The target was a cyclophilin-like fold protein from Staphylococcaceae.

Target sequence: MSKVTFTIDSITFSANIFDNVTSQYLLEKLPLSITMHDLNNNEKYHDFNDAFPTNMQEIKHIHKGDIMLYQDSYLVIFYKSFTTTFSYTPVGTITHPDSLDVLNSISDVDITIKSLS

Starting nanobody, numbered sequentially along the chain: QVQLQESGGGLVQAGGSLRLSCAASGRDLSKFAMGWFRQAPGKEREFVTAISLSTGDTNYADSVKGRFTISRDNAKNTAYLQMNSLKPEDTAVYYCAGFRGPLSTIESQYDYWGQGTQVTVSS

Folding the sequences together gives this model.
Amino acid sequence: MSKVTFTIDSITFSANIFDNVTSQYLLEKLPLSITMHDLNNNEKYHDFNDAFPTNMQEIKHIHKGDIMLYQDSYLVIFYKSFTTTFSYTPVGTITHPDSLDVLNSISDVDITIKSLS
Amino acid sequence: QVQLQESGGGLVQAGGSLRLSCAASGRDLSKFAMGWFRQAPGKEREFVTAISLSTGDTNYADSVKGRFTISRDNAKNTAYLQMNSLKPEDTAVYYCAGFRGPLSTIESQYDYWGQGTQVTVSS
């Protein structure tokens, strides 16, 4: 597993990134500064407009702090837990998901993502 | 620039059915999400249902699950809302809405809106 940080304003979140081809494609793009949009009052997403390798799975249960790819280009960070019928490719998890309550708003957020190496 | 045009509203007796259509025109609709919101007299506009034109994934408000079905025809860039087992509380102006993005239940994320079509369900 690789470690990365997500920084929003001056708040930094640590994440563990899984060892798969989808996640390696993301890691090769780091460092990134992106705008993420709220979706459904439970997640933030960014469209890379660039097709990732995928291995979509029926997740059923999303947990707060999950990081996934939706379709082939949407990076998603979930800040709430819920059930879903959608398929996702797992990317990673936020290590301290309770800190994600700061994302609980409909506002866009600017996020910097960096490797910790 | 996307334009949305609803059709199919009207008056129906409780227990009846209606079919709404929303045709989208414009460029670059491959990642478009389309849906319906409704506003009853004296109430806030609320989410009804939406479909992704790219994946066919759908969401439904709990109040319409099992009675309403959303579908798509991508050759015509059109979403359809089949409304069955209609109740007087379904009476509202139904607005087609859309945006380029993944499926959303949040009104403020929809960039494009139709003019609205009246659905009236009599008891």

All structures and binding outcomes described here were computed, and none was measured.

The first round tested S54E. In the starting design, which served as the baseline, Ser54 of CDR2 hydrogen-bonded to target Gln71. The variant was inferior by the score and could not be placed reliably on the target. A longer, negatively charged side chain may have been a poor substitute for the small hydroxyl group.

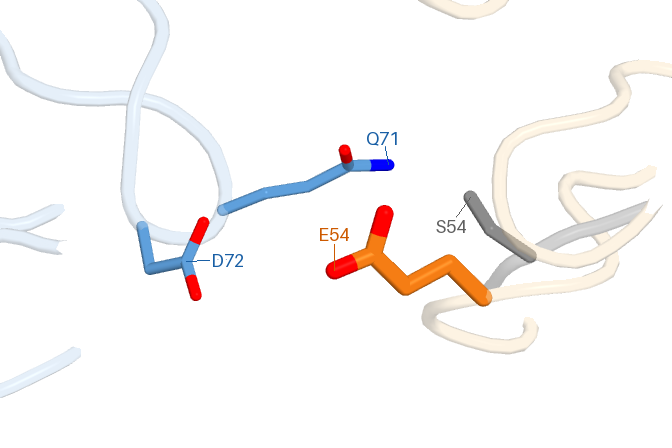
S54E is shown beside target Gln71 and Asp72, with the old side chain gray, the new one orange and target residues blue. Dashes in these pictures mark polar contacts in a single prediction; the text follows the consensus of the predictions, so the two can differ.

D57W replaced a CDR2 aspartate that hydrogen-bonded to target Tyr70 and rested against Phe86. The modelled interface deteriorated, and no dependable binding geometry emerged. Tryptophan is much bulkier and cannot accept a hydrogen bond as a carboxylate does, and either difference could have mattered.

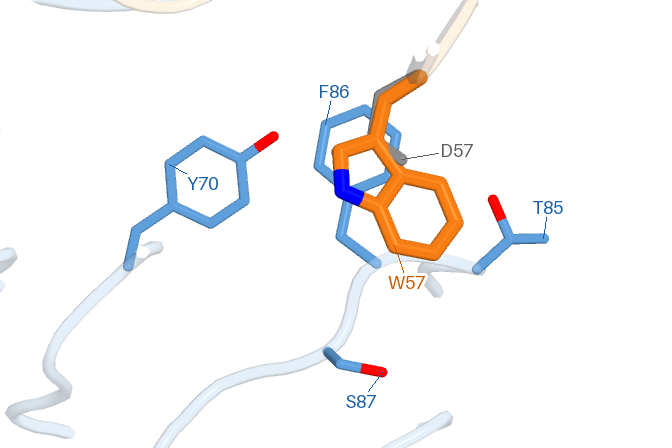
D57W is overlaid on the baseline pose near target Tyr70 and Phe86.

In A33E+T55V, Ala33 of CDR1 had no consistent partner, while Thr55 of CDR2 lay against target Gln71. The score was essentially unchanged, so the baseline stayed. Glu33 only grazed Gln71, Val55 packed there as threonine had, and the binder's Gln109 gained contact with target Leu39. Valine resembles threonine in shape, which suggests that the hydroxyl had contributed little.

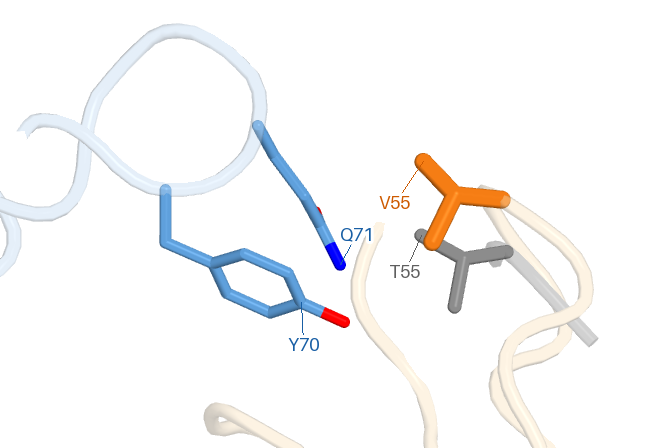
T55V is shown with target Tyr70 and Gln71.

T55N changed the same threonine beside target Gln71, this time alone. The modelled interaction got much stronger. Asn55 kept the packing and added a hydrogen bond to target Tyr70, probably because its amide reached a partner that threonine and valine could not. This design became the baseline.

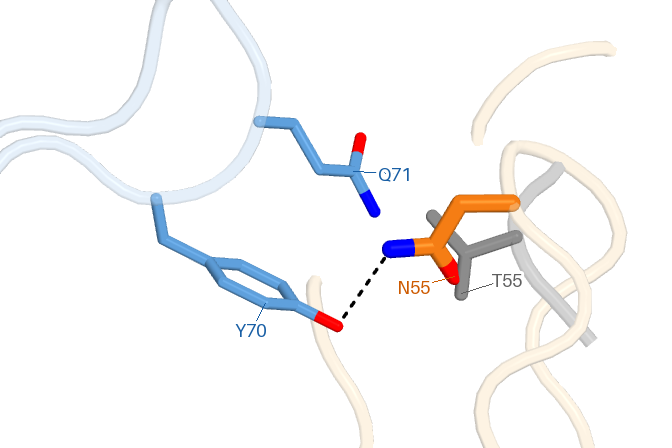
T55N is shown with target Tyr70 and Gln71.

D57L put leucine in place of the aspartate that contacted target Tyr70 and Phe86. The calculation strongly disfavored it and left the binder's position uncertain. Leucine is branched like aspartate but nonpolar, so the loss of the hydrogen bond to Tyr70 was a likely cause.

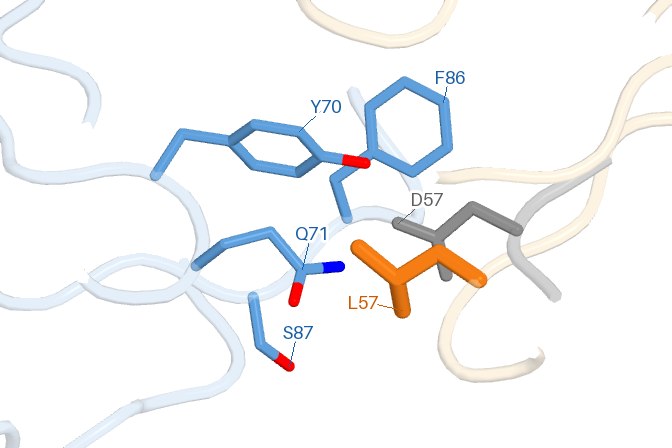
D57L is shown among target Tyr70, Gln71, Phe86 and Ser87.

The next round, D57S+I106E, altered that aspartate along with the binder's Ile106, a CDR3 residue packed against target Asn40. The pair was far inferior by the score, with no trustworthy pose. Serine may have been too short to reach target Tyr70, and glutamate put a charge where a hydrocarbon had packed, but the two effects could not be separated.

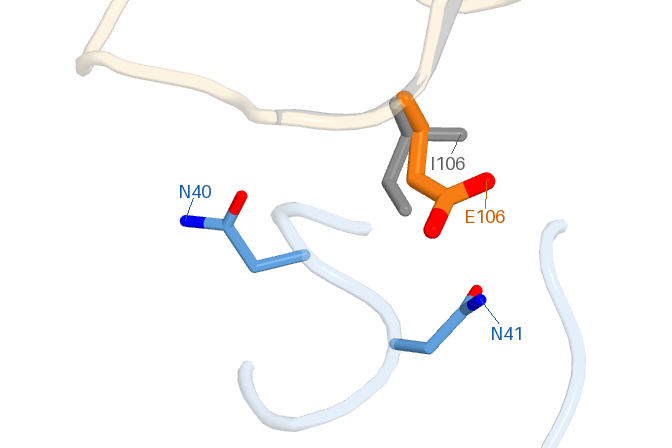
I106E is overlaid on the baseline pose beside target Asn40 and Asn41.

S54E was then tested on the baseline containing Asn55, where Ser54 still hydrogen-bonded to target Gln71. The modelled interface deteriorated sharply. Glu54 lay against Gln71 without the hydrogen bond and brought its charge close to target Asp72. Repulsion between the carboxylates would plausibly explain both results for this mutation.

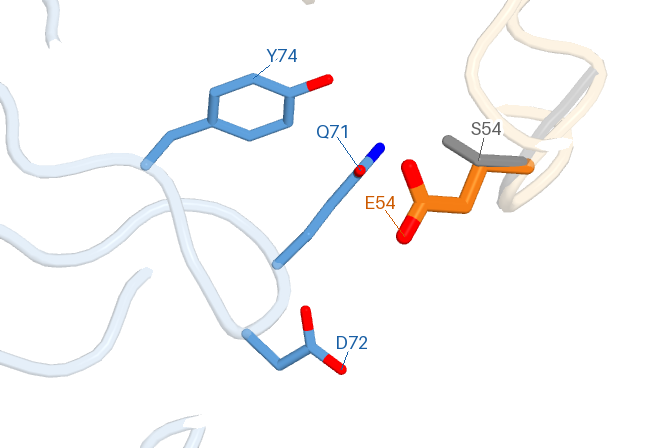
S54E is shown with target Gln71, Asp72 and Tyr74.

D57I+P102D combined a change at the aspartate facing target Tyr70 and Phe86 with one at Pro102, a CDR3 residue nestled among target Leu39, Tyr45, Tyr70 and Tyr74. The variant was heavily disfavored by the calculation and had no well-defined placement. Burying a charge in that hydrophobic pocket was probably costly, although isoleucine also removed the polar group at position 57.

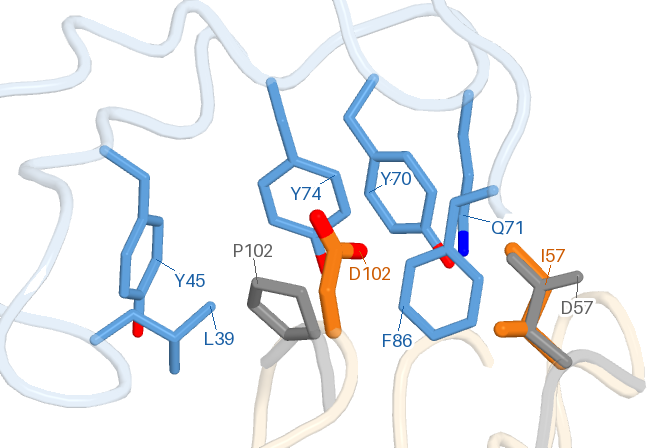
D57I+P102D is overlaid on the baseline pose among target Leu39, Tyr45, Tyr70, Tyr74 and Phe86.

K31F replaced a CDR1 lysine that formed a salt bridge with target Asp47 and hydrogen bonds with Asn49 and Ser73. The modelled interaction got much weaker, and the pose became unreliable. Phenylalanine offers neither a charge nor a side-chain hydrogen-bond donor, so it was presumably ill suited to this acidic, polar patch.

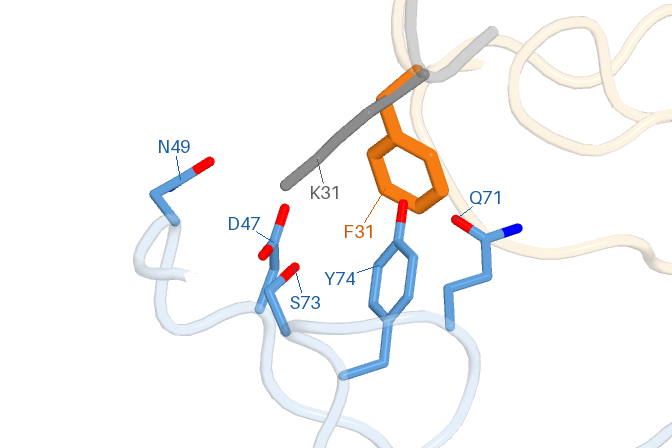
K31F is overlaid on the baseline pose near target Asp47, Asn49 and Ser73.

T105V+Q109N changed two CDR3 residues. Thr105 hydrogen-bonded to target Asn40 through both backbone and side chain, and Gln109 bonded to the side chain of target Asp38 and the backbone of Asp38 and Asn40. The modelled interface improved, and both mutations entered the baseline.

Val105 kept the backbone bond to Asn40, packed against it and formed a main-chain hydrogen bond with target Leu39, while Asn109 retained only the bond to the Asp38 backbone. Nearby in the binder, Ser104 gained a bond to the Leu39 backbone, Ile106 shifted from Asn40 to Leu39, and Leu103 lost its backbone bond to Asn40. The loop seemed to have settled more snugly along Leu39, though neither mutation could be credited alone.

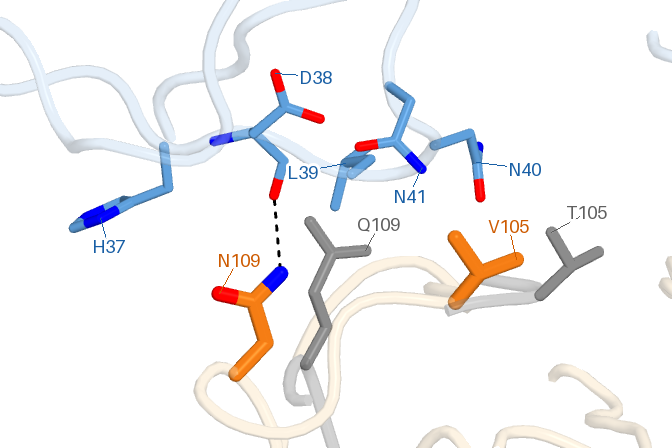
T105V+Q109N is shown with target Asp38, Leu39 and Asn40.

In S52D+L103F, Ser52 of CDR2 only brushed target Gln71, and Leu103 of CDR3 packed against target Phe86. The result was inferior by the score. Asp52 gained a hydrogen bond to Gln71 and Phe103 still met Phe86, so the contacts did not explain the decline. An added charge or a larger ring may have carried a cost of its own.

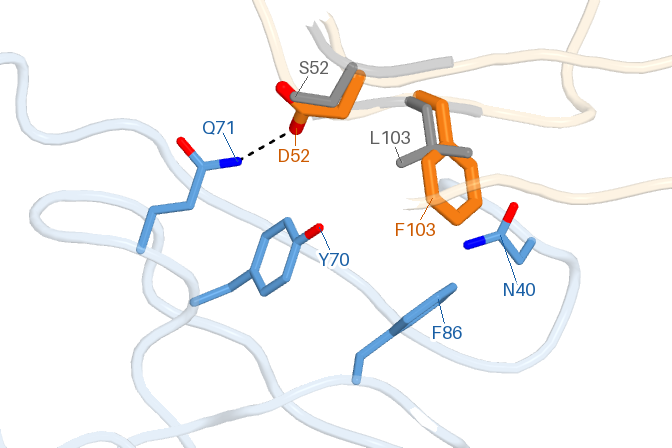
S52D+L103F is shown with target Asn40, Tyr70, Gln71 and Phe86.

D57F+G101T replaced the aspartate bonded to target Tyr70 and a CDR3 glycine in marginal contact with target Tyr74. The modelled interface deteriorated greatly, leaving no credible arrangement of the complex. Phenylalanine could not reproduce the hydrogen bond, and threonine might have crowded or constrained the loop.

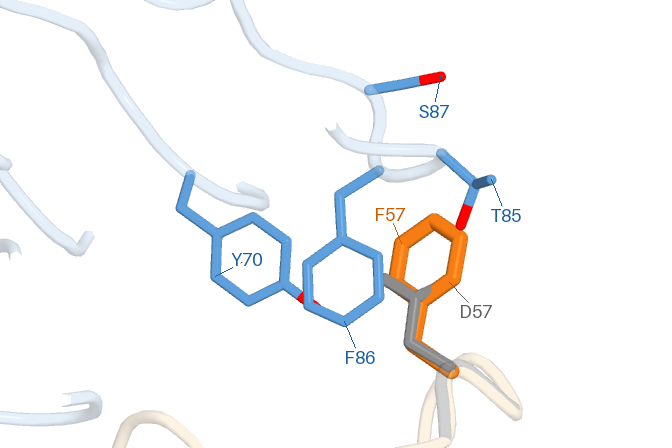
D57F is overlaid on the baseline pose near target Tyr70 and Phe86.

L103I exchanged the leucine against target Phe86 for its isomer. The calculation favored this mutation, and it joined the baseline. Ile103 packed against the same ring, so no new partner accounted for the gain. Branching closer to the backbone may have refined the fit or steadied the loop.

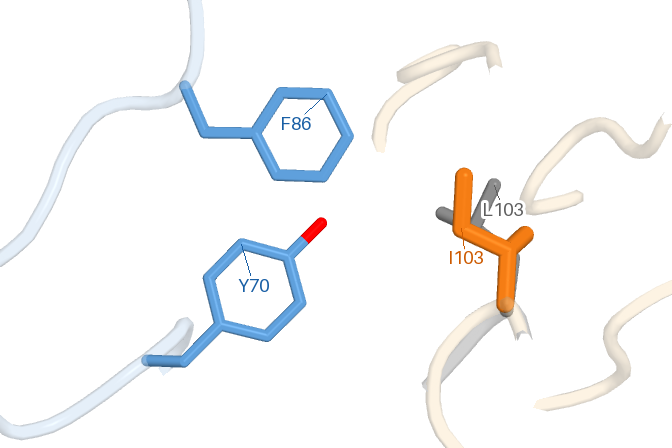
L103I is shown with target Tyr70 and Phe86.

S104N+I106F involved a serine that packed against target Leu39 and bonded to its backbone, and an isoleucine that touched Asp38, Leu39 and the target's own Ile106. The modelled interaction got far weaker.

Asn104 still touched Leu39 but bonded instead to the backbone of target Asp38 and Asn40. Phe106 kept contact with target Ile106 while moving to Asn40 and Asn41. The binder's Val105 and Asn109 lost their bonds to the Leu39 and Asp38 backbones, respectively, and its Lys31 switched salt-bridge partners from target Asp72, its baseline partner by then, to Asp47. The larger side chains together appeared to displace CDR3.

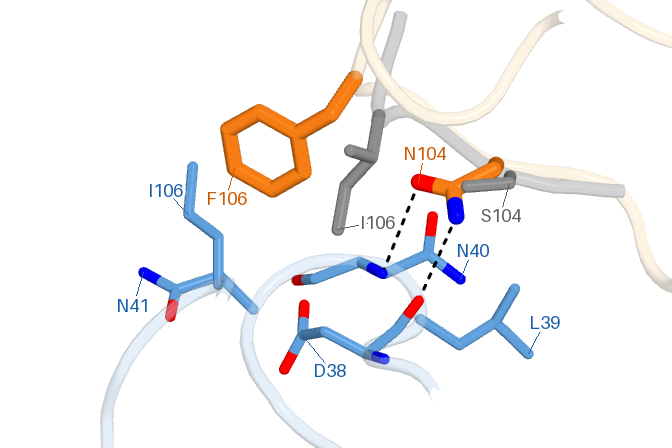
S104N+I106F is shown with target Asp38, Leu39, Asn40, Asn41 and Ile106.

S52A+G101A altered two residues in light contact with target Gln71 and Tyr74, respectively. The pair was disfavored by the calculation. Ala52 skimmed target Tyr70 and Gln71, and Ala101 packed against target Tyr45. These contacts gave no clear reason, although the loops may have relied on the serine hydroxyl or the conformational freedom of glycine.

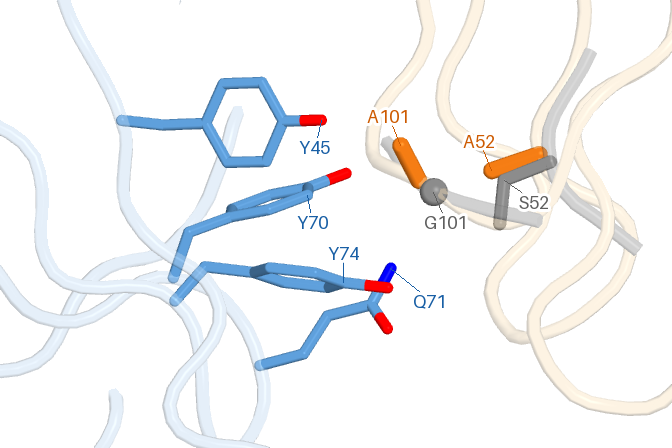
S52A+G101A is shown with target Tyr45, Tyr70, Gln71 and Tyr74.

D57N+I106A neutralized the aspartate beside target Tyr70 and Phe86 and shortened the isoleucine against target Asp38, Leu39 and Ile106. This variant was far inferior by the score. Asn57 preserved the aspartate's contacts, whereas Ala106 only grazed target Asn40 and Asn41. The binder's Ser104 and Val105 lost their bonds to the Leu39 backbone, and Lys31 again moved from target Asp72 to Asp47. New contacts from Phe99 to target Leu39 and from Ser104 to target Asn40 evidently did not compensate. Lost packing at position 106 was a plausible cause, but the missing charge at 57 could also have contributed.

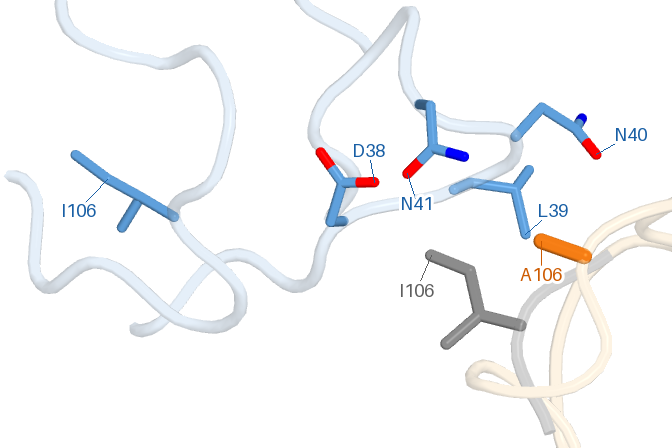
I106A is shown with target Asp38, Leu39, Asn40, Asn41 and Ile106.

D57Q+P102N placed amides at the aspartate bonded to target Tyr70 and at the proline enclosed by target Leu39, Tyr45, Tyr70 and Tyr74. The modelled interface deteriorated severely, and the binder could not be positioned with confidence. Asparagine probably suited the hydrophobic pocket poorly, and glutamine may have been too long for position 57, but neither was tested alone.

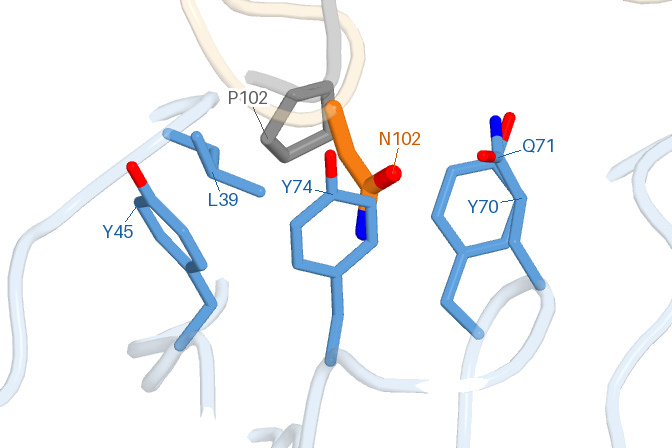
P102N is overlaid on the baseline pose among target Leu39, Tyr45, Tyr70 and Tyr74.

The best design carried T55N+L103I+T105V+Q109N. It was far superior to the starting nanobody by the score, and its interface was predicted with confidence.

Final sequence: QVQLQESGGGLVQAGGSLRLSCAASGRDLSKFAMGWFRQAPGKEREFVTAISLSNGDTNYADSVKGRFTISRDNAKNTAYLQMNSLKPEDTAVYYCAGFRGPISVIESNYDYWGQGTQVTVSS

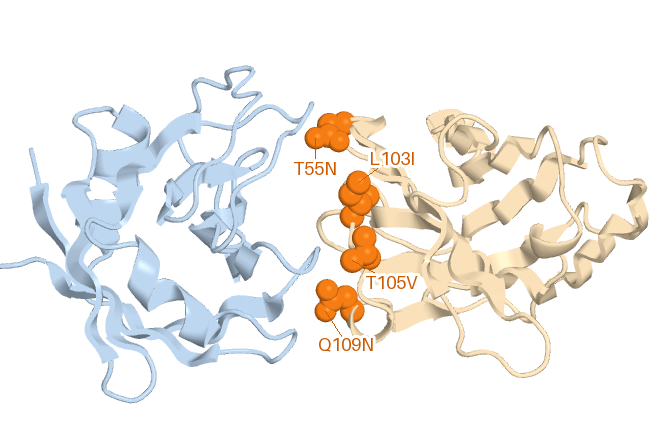
The final complex is shown with the target pale blue, the binder pale orange and the side chains that differ from the start as orange spheres.

For this target, the predictions favored compact polar side chains in CDR2: Ser54 bonded to target Gln71, with Asn55 and Asp57 bonded to target Tyr70. In CDR1 they favored a positive Lys31, paired with target Asp47 or Asp72. In CDR3, the preferred design placed Pro102 in the pocket of target Leu39, Tyr45, Tyr70 and Tyr74, and Ile103 against target Phe86. Small Ser104, Val105 and Asn109 hydrogen-bonded along target residues 38 to 40, largely to the backbone, with the binder's medium-sized, hydrophobic Ile106 packed alongside.

The calculations argued against glutamate at binder position 54, phenylalanine at 31 and large hydrophobic residues at 57. Every variant that replaced Asp57 fared worse. So did those with polar residues at 102, a smaller, larger or charged residue at 106, or substitutions at Ser52, Gly101 or Ser104, although these positions were changed only in pairs and the evidence for each was less direct.